Biochemist: Which surface of the target, a bacterial CYTH domain-containing protein, does this antibody Fv cover?

Structural biologist: It lies across several strands and the neighbouring helices and loops, where hydrophobic side chains sit among charged ones. The structures and effects all come from computer prediction, and none is confirmed by experiment.

Biochemist: The target sequence is: MREIEIKAHVTDGATIRVALARQGVVLSQPVTQHDVVWGAPGVDGGNDNTSPWLRIRSEKKGEDERHIFTLKRSVTNQLDSIEHETGIDDPEQMVNIINELGYVLYSDLTKTRQKAQIGDIEICLDTVEGLGDFIEAEKLVADDAEYQPVIDELWALFDEIGVSRDKEVTDGYDVLMNKRLGKE

The starting Fv is: VH: EVQLVESGGGLVQPGRSLRLSCTASGFMFFLYRMDWVRQAPGKGLEWVAEIEKESRDYHTEYAESVKGRFTISRDDSKSIVYLQMNSLRTEDTALYYCTRGPWPIAVKDDNHNMGVWGKGTTVTVSS VL: DIQMTQSPSSVSASVGDRVTITCRASQSVSSKLNWYQQKPGKAPKLLIYKASTLQSGVPSRFSGSGSGTDFTLTISSLQPEDFASYFCQQGDSLPLTFGGGTKVEME

Predicted starting complex, target first:
């Protein structure tokens, strides 16, 4: 199985929320996530997708707060990766551990996300600090599924809820934040 | 271990300037909001200024009593917070503490507190 | 600005006593209320954040309660090292503001 997704910038979140409601869609409770990501020493480009990443995620859902440590390393592609994840009580001590391992900061980003499901398509509405509002749609498909028909389906859904393709965003939030900060 | 060490205090005449420095060590300085808090002799605590981390554009805020006269800044490469104090007045006489905010949990508007404090540096403004 | 009114301004107490300090905000700060301890000649130390959560390393005899505008710090059985000044601070909005302090001193 692989994930195919699209993302767009949002300028009128209220209109999109109304359109989703007309589809009978219920948005999840907002979850706020603060992500700090580190890359291995000497891995600047990570262009072969084998670079390990370490992440501390501090997550808030209502009054519930938790911290999650994740290691992710692609073996051959995104669907062939090693991911290990555990809850942690002390994120500041985890930072000390990561630094002693020689890892290098990559990004520091906070977002608030609400999710919805429309059939087999997942919608995410995101408010990303310093970047603005975004919408994502993704679909899990078979490895041999044709890419373009799925992309067309996702954009057809966006058209129905008022999201124009001219608002398309192809970079991840970490890349967008680093560009905004002048770090590339 | 986590430390904040202030310096640059001293005795100055009204109308003069001082620059305070706070050197941070033992933690990833660039992840944290930093504040200055002061305490006049025999008095309570007064928040002075705050500077945010880089991903929040180093946004600054000031107490009304110092706005326009004081400037907070930071140098993440050196792990130093500065407080430039211009046009000093006798009521600025205080022990000045550098403080570190909490681990940045999920939202910008979460509870502002000061979990780590330096020992302070004394500023005396007297003619 | 959110004004923080702290009472009493001082308490004379003996080791083993229960001490209660109150803090009132001029408008709701929800649970965004912090408590600090300051011993003479020392920097303040964070004891409690978010009204009732103990900072790491703080003894369990300290507890905090309240929400909105009315908050309480309780020391269930005063120890010799607890003679100090205590400050509340609202962390809801800028400017950050402190209560006037409560000095807990030996009877």
């Amino acid at each position: 199985m692989r994930e195919i997704e699209i993302k767009a910038h949002v300028t009128d979140g209220a209109t999109i929320r109304v359109a989703l409601a007309r589809q009978g869609v219920v948005l999840s409770q907002p979850v706020t996530q603060h992500d700090v990501v580190w890359g291995a020493p000497g891995v600047d480009g990570g262009n072969d997708n084998t670079s390990p990443w370490l992440r501390i995620r501090s997550e808030k859902k209502g009054e519930d707060e938790r911290h999650i440590f994740t290691l992710k390393r692609s073996v051959t592609n995104q669907l062939d990766s090693i991911e290990h994840e555990t809850g942690i009580d002390d994120p500041e001590q985890m930072v000390n551990i990561i630094n002693e391992l020689g890892y290098v900061l990559y990004s520091d980003l906070t977002k608030t996300r609400q999710k919805a499901q429309i059939g087999d398509i997942e919608i995410c509405l995101d408010t990303v600090e310093g970047l603005g509002d975004f919408i994502e749609a993704e679909k899990l498909v078979a490895d041999d599924a044709e890419y373009q028909p799925v992309i067309d389906e996702l954009w057809a859904l966006f058209d129905e809820i008022g999201v124009s393709r001219d608002k398309e965003v192809t970079d991840g939030y970490d890349v967008l934040m680093n560009k905004r900060l002048g770090k590339e | 271990e986590v430390q904040l060490v202030e310096s640059g205090g001293g005795l100055v005449q009204p109308g003069r300037s001082l620059r305070l420095s706070c050197t941070a060590s033992g933690f990833m300085f660039f992840l944290y909001r930093m504040d200055w808090v002061r305490q006049a002799p025999g008095k309570g605590l007064e928040w002075v200024a705050e500077i945010e981390k880089e991903s929040r554009d180093y946004h600054t805020e000031y107490a009304e009593s110092v706005k326009g006269r004081f400037t907070i800044s930071r140098d993440d490469s050196k792990s130093i917070v500065y407080l430039q104090m211009n046009s000093l007045r006798t009521e600025d006489t205080a022990l000045y503490y550098c403080t570190r905010g909490p681990w940045p949990i999920a939202v910008k508007d979460d509870n502002h507190n000061m979990g780590v404090w330096g020992k302070g540096t004394t500023v005396t403004v007297s003619s | 600005d959110i004004q923080m009114t702290q009472s009493p301004s001082s308490v004379s107490a003996s080791v083993g006593d229960r001490v209660t300090i109150t803090c009132r905000a001029s408008q709701s700060v929800s649970s965004k209320l912090n408590w600090y301890q300051q011993k003479p000649g020392k920097a303040p130390k964070l004891l409690i954040y978010k009204a009732s959560t103990l900072q790491s390393g703080v003894p369990s005899r300290f507890s905090g309660s309240g929400s909105g505008t009315d908050f309480t710090l309780t020391i269930s059985s005063l120890q010799p090292e607890d003679f100090a000044s205590y400050f509340c601070q609202q962390g809801d909005s800028l400017p950050l503001t402190f209560g006037g302090g409560t000095k807990v001193e030996m009877e």

Numbering runs sequentially along each chain, without an antibody scheme. H: and L: mark the heavy and light chains, and target residues have no prefix. What do H:D57N and H:R100S do together?

Structural biologist: Their predicted effect is strongly negative relative to the start. H:D57 originally forms a salt bridge with R180, and H:R100 with E92. Both edits remove a charge, which may explain the loss, but the mutant cannot be placed reliably on the target, so its contacts are unknown.

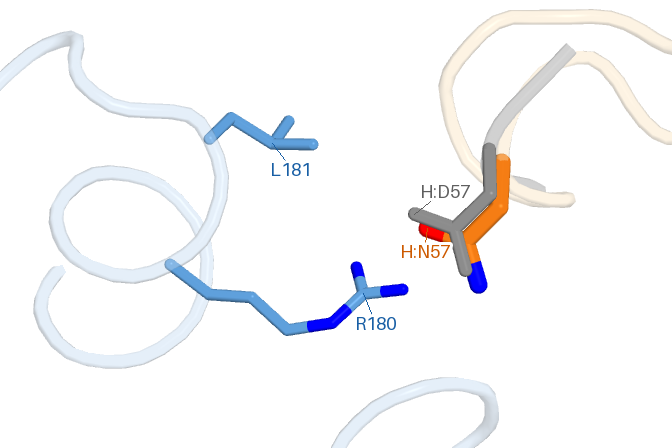
H:D57N is laid onto the earlier design's pose near R180 and L181, with the old side chain gray, the new one orange and target residues blue. Here and below, any dashes link polar atoms that lie close in one sampled model; only those that persist from model to model count as bonds in the text.

Biochemist: What about H:R56N alone?

Structural biologist: This mutant is predicted to bind much more weakly than the start. H:R56 pairs with E129, and no dependable binding arrangement emerges with asparagine. The shorter, neutral side chain probably lacks both the reach and the charge that this glutamate favors.

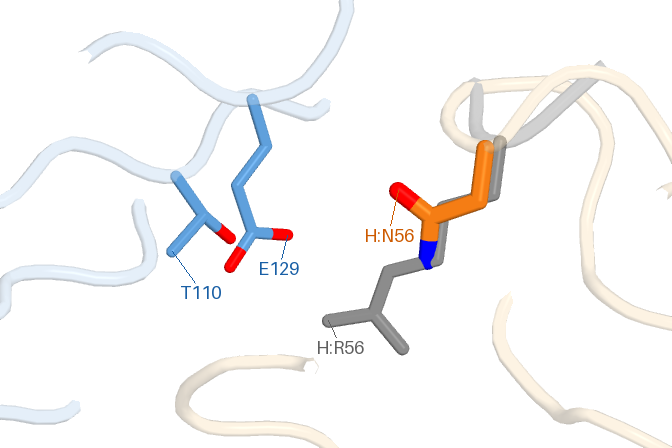
H:R56N is shown beside target residues T110 and E129.

Biochemist: How does H:E54Y with H:I105L compare?

Structural biologist: The pair is predicted to be very harmful. In the starting design, H:E54 rests against L181 and forms a salt bridge with K183, while H:I105 touches E65. Tyrosine trades charge for bulk, and leucine moves a branch point. Either could matter, and the mutant's position is too uncertain to say more.

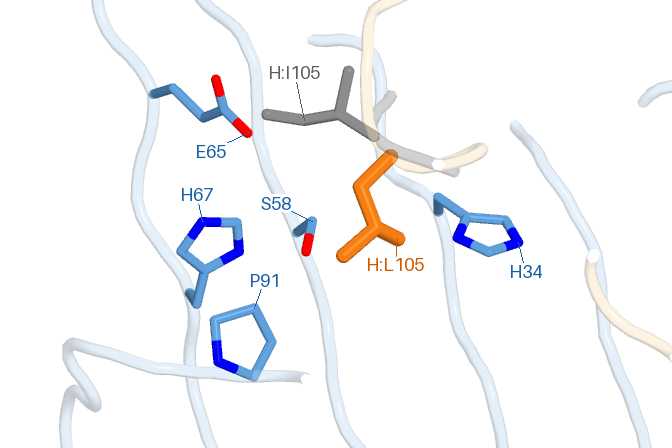
H:I105L is shown among target residues H34, S58, E65, H67 and P91.

Biochemist: And H:M28L with H:W103F?

Structural biologist: Predicted binding is far weaker than at the start. H:M28 lies against W38, V95 and N99. H:W103 nestles among H34, V36, I56, P91, E92 and V95 and hydrogen bonds to S58. The new contacts are unresolved, but leucine is less flexible than methionine, and phenylalanine lacks tryptophan's size and ring NH, so staying hydrophobic may not be enough.

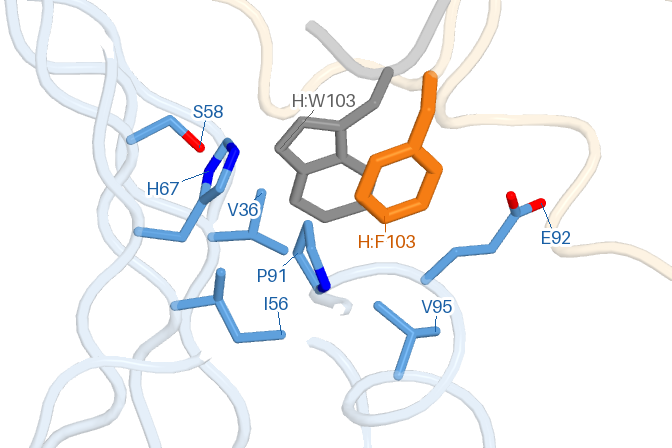
H:W103F is shown with target residues including V36, I56, S58 and V95.

Biochemist: What happens with H:K53N and H:S55G?

Structural biologist: The predicted effect is large and negative, so the start remains the best design so far. There, D108 takes a salt bridge from H:K53 and a hydrogen bond from H:S55, and the lysine also bonds to H34. The mutant has no trustworthy pose, plausibly because it removes both the charge and the hydroxyl facing D108.

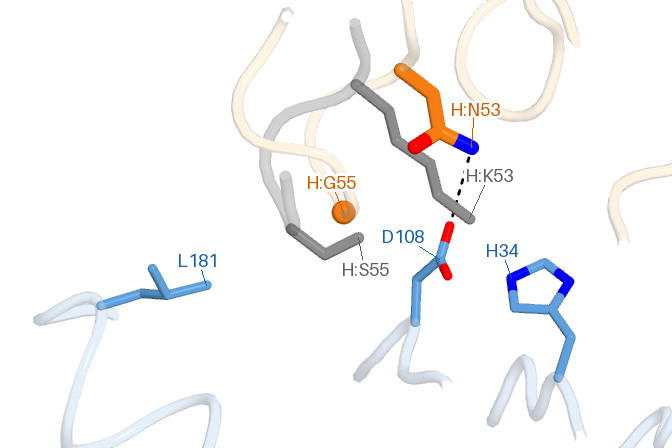
H:K53N and H:S55G are shown near target residues H34, D108 and L181.

Biochemist: What does H:W103I do by itself?

Structural biologist: It is predicted to be harmful compared with the start. Where isoleucine settles is unclear, but it probably cannot replace tryptophan's broad contact with the patch around V36 and V95, and its side chain cannot hydrogen bond to S58.

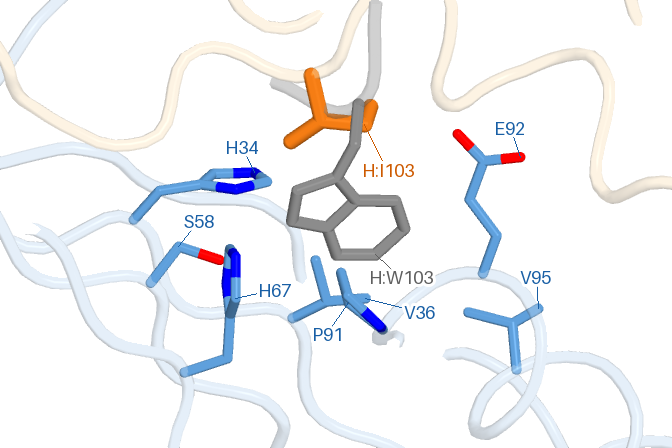
H:W103I is overlaid on the earlier design's pose near H34, V36, S58 and V95.

Biochemist: And H:W103F combined with H:D109N?

Structural biologist: That mutant is predicted to bind far more weakly than the start, and its placement is uncertain. H:D109 has no consistent target contact beforehand, so suspicion falls on losing tryptophan's packing and its bond to S58. Still, the aspartate could influence the shape of their shared loop, CDR-H3.

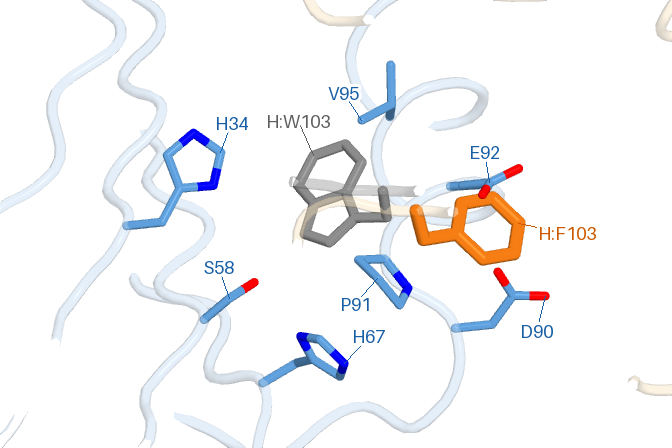
H:W103F is superimposed on the earlier design's pose near H34, S58, P91 and V95.

Biochemist: How does H:V107L fare?

Structural biologist: It is predicted to be helpful, and this mutant replaces the start as the best design so far. Valine touches T32, whereas leucine lies against E129 and makes a backbone hydrogen bond to it. H:S55 also gains packing against D108. The longer side chain may let CDR-H3 settle where its backbone can reach E129.

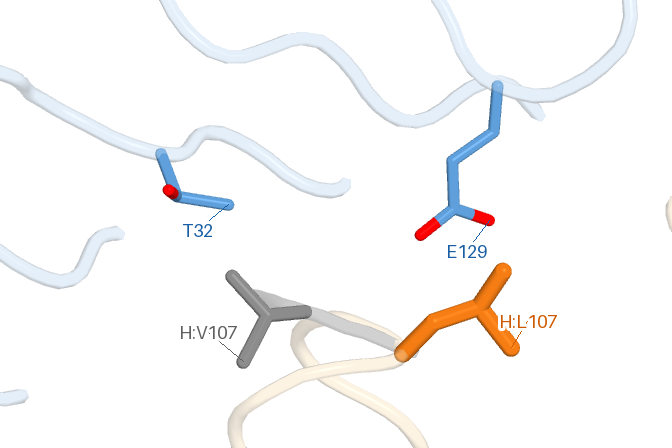
H:V107L is shown with target residues T32 and E129.

Biochemist: On that background, what do H:R56M and H:D109W do?

Structural biologist: They are predicted to be very harmful, and neither is kept. In the best design so far, H:R56 pairs with E129, and H:D109 now touches K60 and forms a salt bridge with it. No reliable complex emerges for the mutant. Its hydrophobic replacements probably suit these charged partners poorly, consistent with H:R56N also removing a charge.

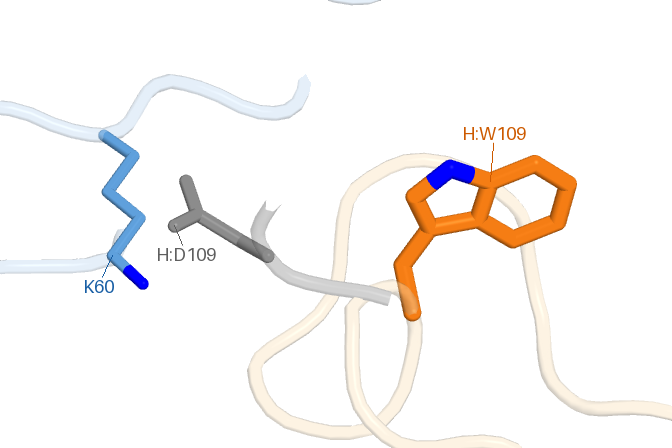
H:D109W is laid onto the earlier design's pose beside K60.

Biochemist: What about H:A106S with H:G115K?

Structural biologist: This mutant is predicted to bind much more tightly than the best design so far, and both edits carry forward. H:A106 rests on T32, while serine only grazes T32, T110 and E129. H:G115 has no lasting target contact, but lysine forms a salt bridge with E92. That added charge pairing is the more obvious explanation, although neither edit appears alone.

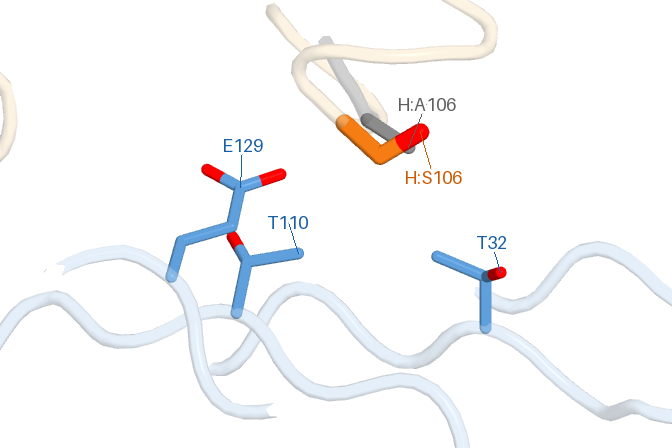
H:A106S is shown near target residues T32, T110 and E129.

Biochemist: What follows from adding H:Y32F and H:D57I?

Structural biologist: The predicted effect is positive, making this the best design so far. H:F32 touches E92 as tyrosine does, without the hydroxyl. H:I57 gives up the salt bridge to R180 and instead packs against G130 and R180, perhaps using the arginine's hydrocarbon stretch. H:I105 also picks up contact with E65. The credit cannot be divided, but the R180 salt bridge appears dispensable here.

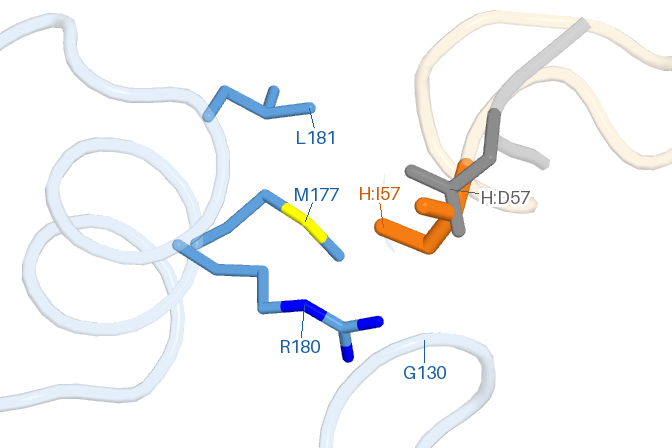
H:D57I is shown among target residues G130, M177, R180 and L181.

Biochemist: And H:L107P?

Structural biologist: It is predicted to bind more weakly than the best design so far, so leucine stays. Proline still touches E129 but loses the backbone hydrogen bond. It has no backbone NH and restricts the loop's geometry, either of which could account for that loss.

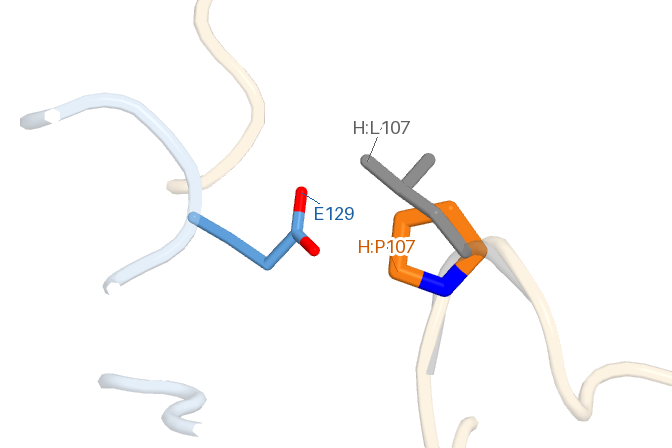
H:L107P is shown beside target residue E129.

Biochemist: How do H:S55G and H:P104D compare with the best design so far?

Structural biologist: Their predicted effect is strongly negative, and both are dropped. H:S55 touches and hydrogen bonds to D108, while H:P104 lies against H34 and bonds to it through the backbone. The mutant's contacts cannot be assigned. Glycine removes the hydroxyl, and aspartate may loosen the loop beside H:W103 while adding negative charge near an acidic surface.

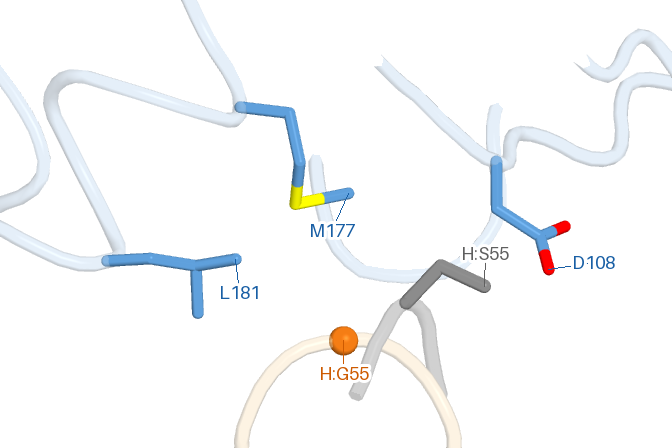
H:S55G is shown with target residues D108, M177 and L181.

Biochemist: What about H:L31V with H:L107N?

Structural biologist: The pair is predicted to be harmful, leaving the best design so far unchanged. H:L31 reaches V36, V95 and D108, whereas valine only brushes D108. H:N107 keeps both the packing and the backbone bond with E129. Elsewhere, H:F30 gains contact with D108, and H:I105 loses E65. The shorter reach of H:V31 seems the likelier cause, though asparagine may contribute.

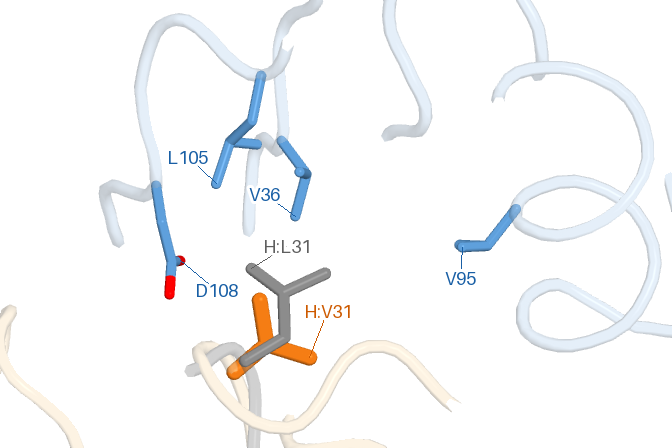
H:L31V is shown near target residues V36, V95, L105 and D108.

Biochemist: And H:F32G with H:S55V?

Structural biologist: This mutant is predicted to bind far more weakly than the best design so far, and it is set aside. Glycine removes the ring that rests on E92, and valine replaces the hydroxyl near D108 with a bulkier, nonpolar branch. Both are plausible costs, but no clear binding geometry emerges to distinguish them.

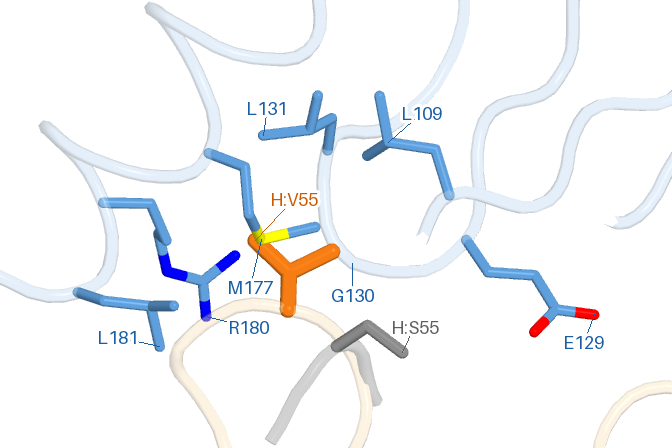
H:S55V is overlaid on the earlier design's pose near E129, G130, M177 and L181.

Biochemist: Which design comes out best overall?

Structural biologist: The one carrying H:Y32F, H:D57I, H:A106S, H:V107L and H:G115K. It is predicted to bind much more tightly than the start, with a confidently modelled interface.

Its sequence is: VH: EVQLVESGGGLVQPGRSLRLSCTASGFMFFLFRMDWVRQAPGKGLEWVAEIEKESRIYHTEYAESVKGRFTISRDDSKSIVYLQMNSLRTEDTALYYCTRGPWPISLKDDNHNMKVWGKGTTVTVSS VL: DIQMTQSPSSVSASVGDRVTITCRASQSVSSKLNWYQQKPGKAPKLLIYKASTLQSGVPSRFSGSGSGTDFTLTISSLQPEDFASYFCQQGDSLPLTFGGGTKVEME

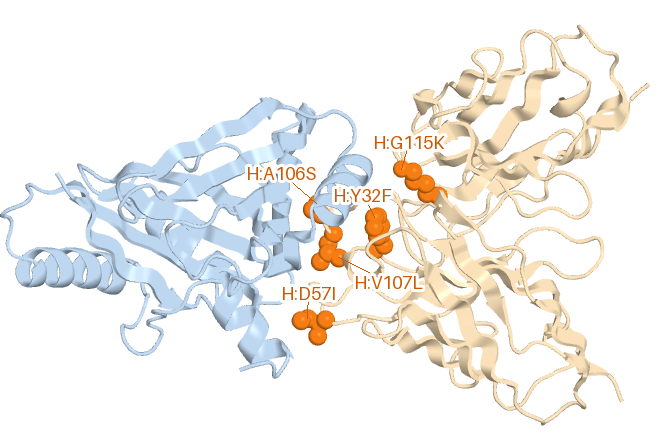
The whole final complex shows the target in pale blue and the binder in pale orange, with side chains that differ from the start as orange spheres.

Biochemist: So what does this target want from a binder?

Structural biologist: The predictions favor a hydrophobic centre surrounded by matched charges, supplied mostly by the heavy chain. H:W103 offers a large ring for the V36 and V95 patch and a hydrogen bond to S58, supported by the long nonpolar side chains of H:M28 and H:L31 and the rings of H:F30 and H:F32.

Around that centre, positive side chains meet the target's acids: H:K53 at D108, H:R56 at E129, H:R100 and H:K115 at E92, and L:K50 at E65. H:E54 supplies a negative partner for K183. The favored design also has a small hydroxyl at H:S55, a rigid H:P104 against H34, nonpolar packing at H:I57, and H:L107 with its backbone bonded to E129.

Single edits give the clearest guidance, favoring H:R56, H:W103 and H:L107, while the other preferences rest on paired edits or modelled contacts alone. The predictions argue against shrinking the central hydrophobic residues, neutralizing the positive partners of the target's acids, or putting proline in place of H:L107.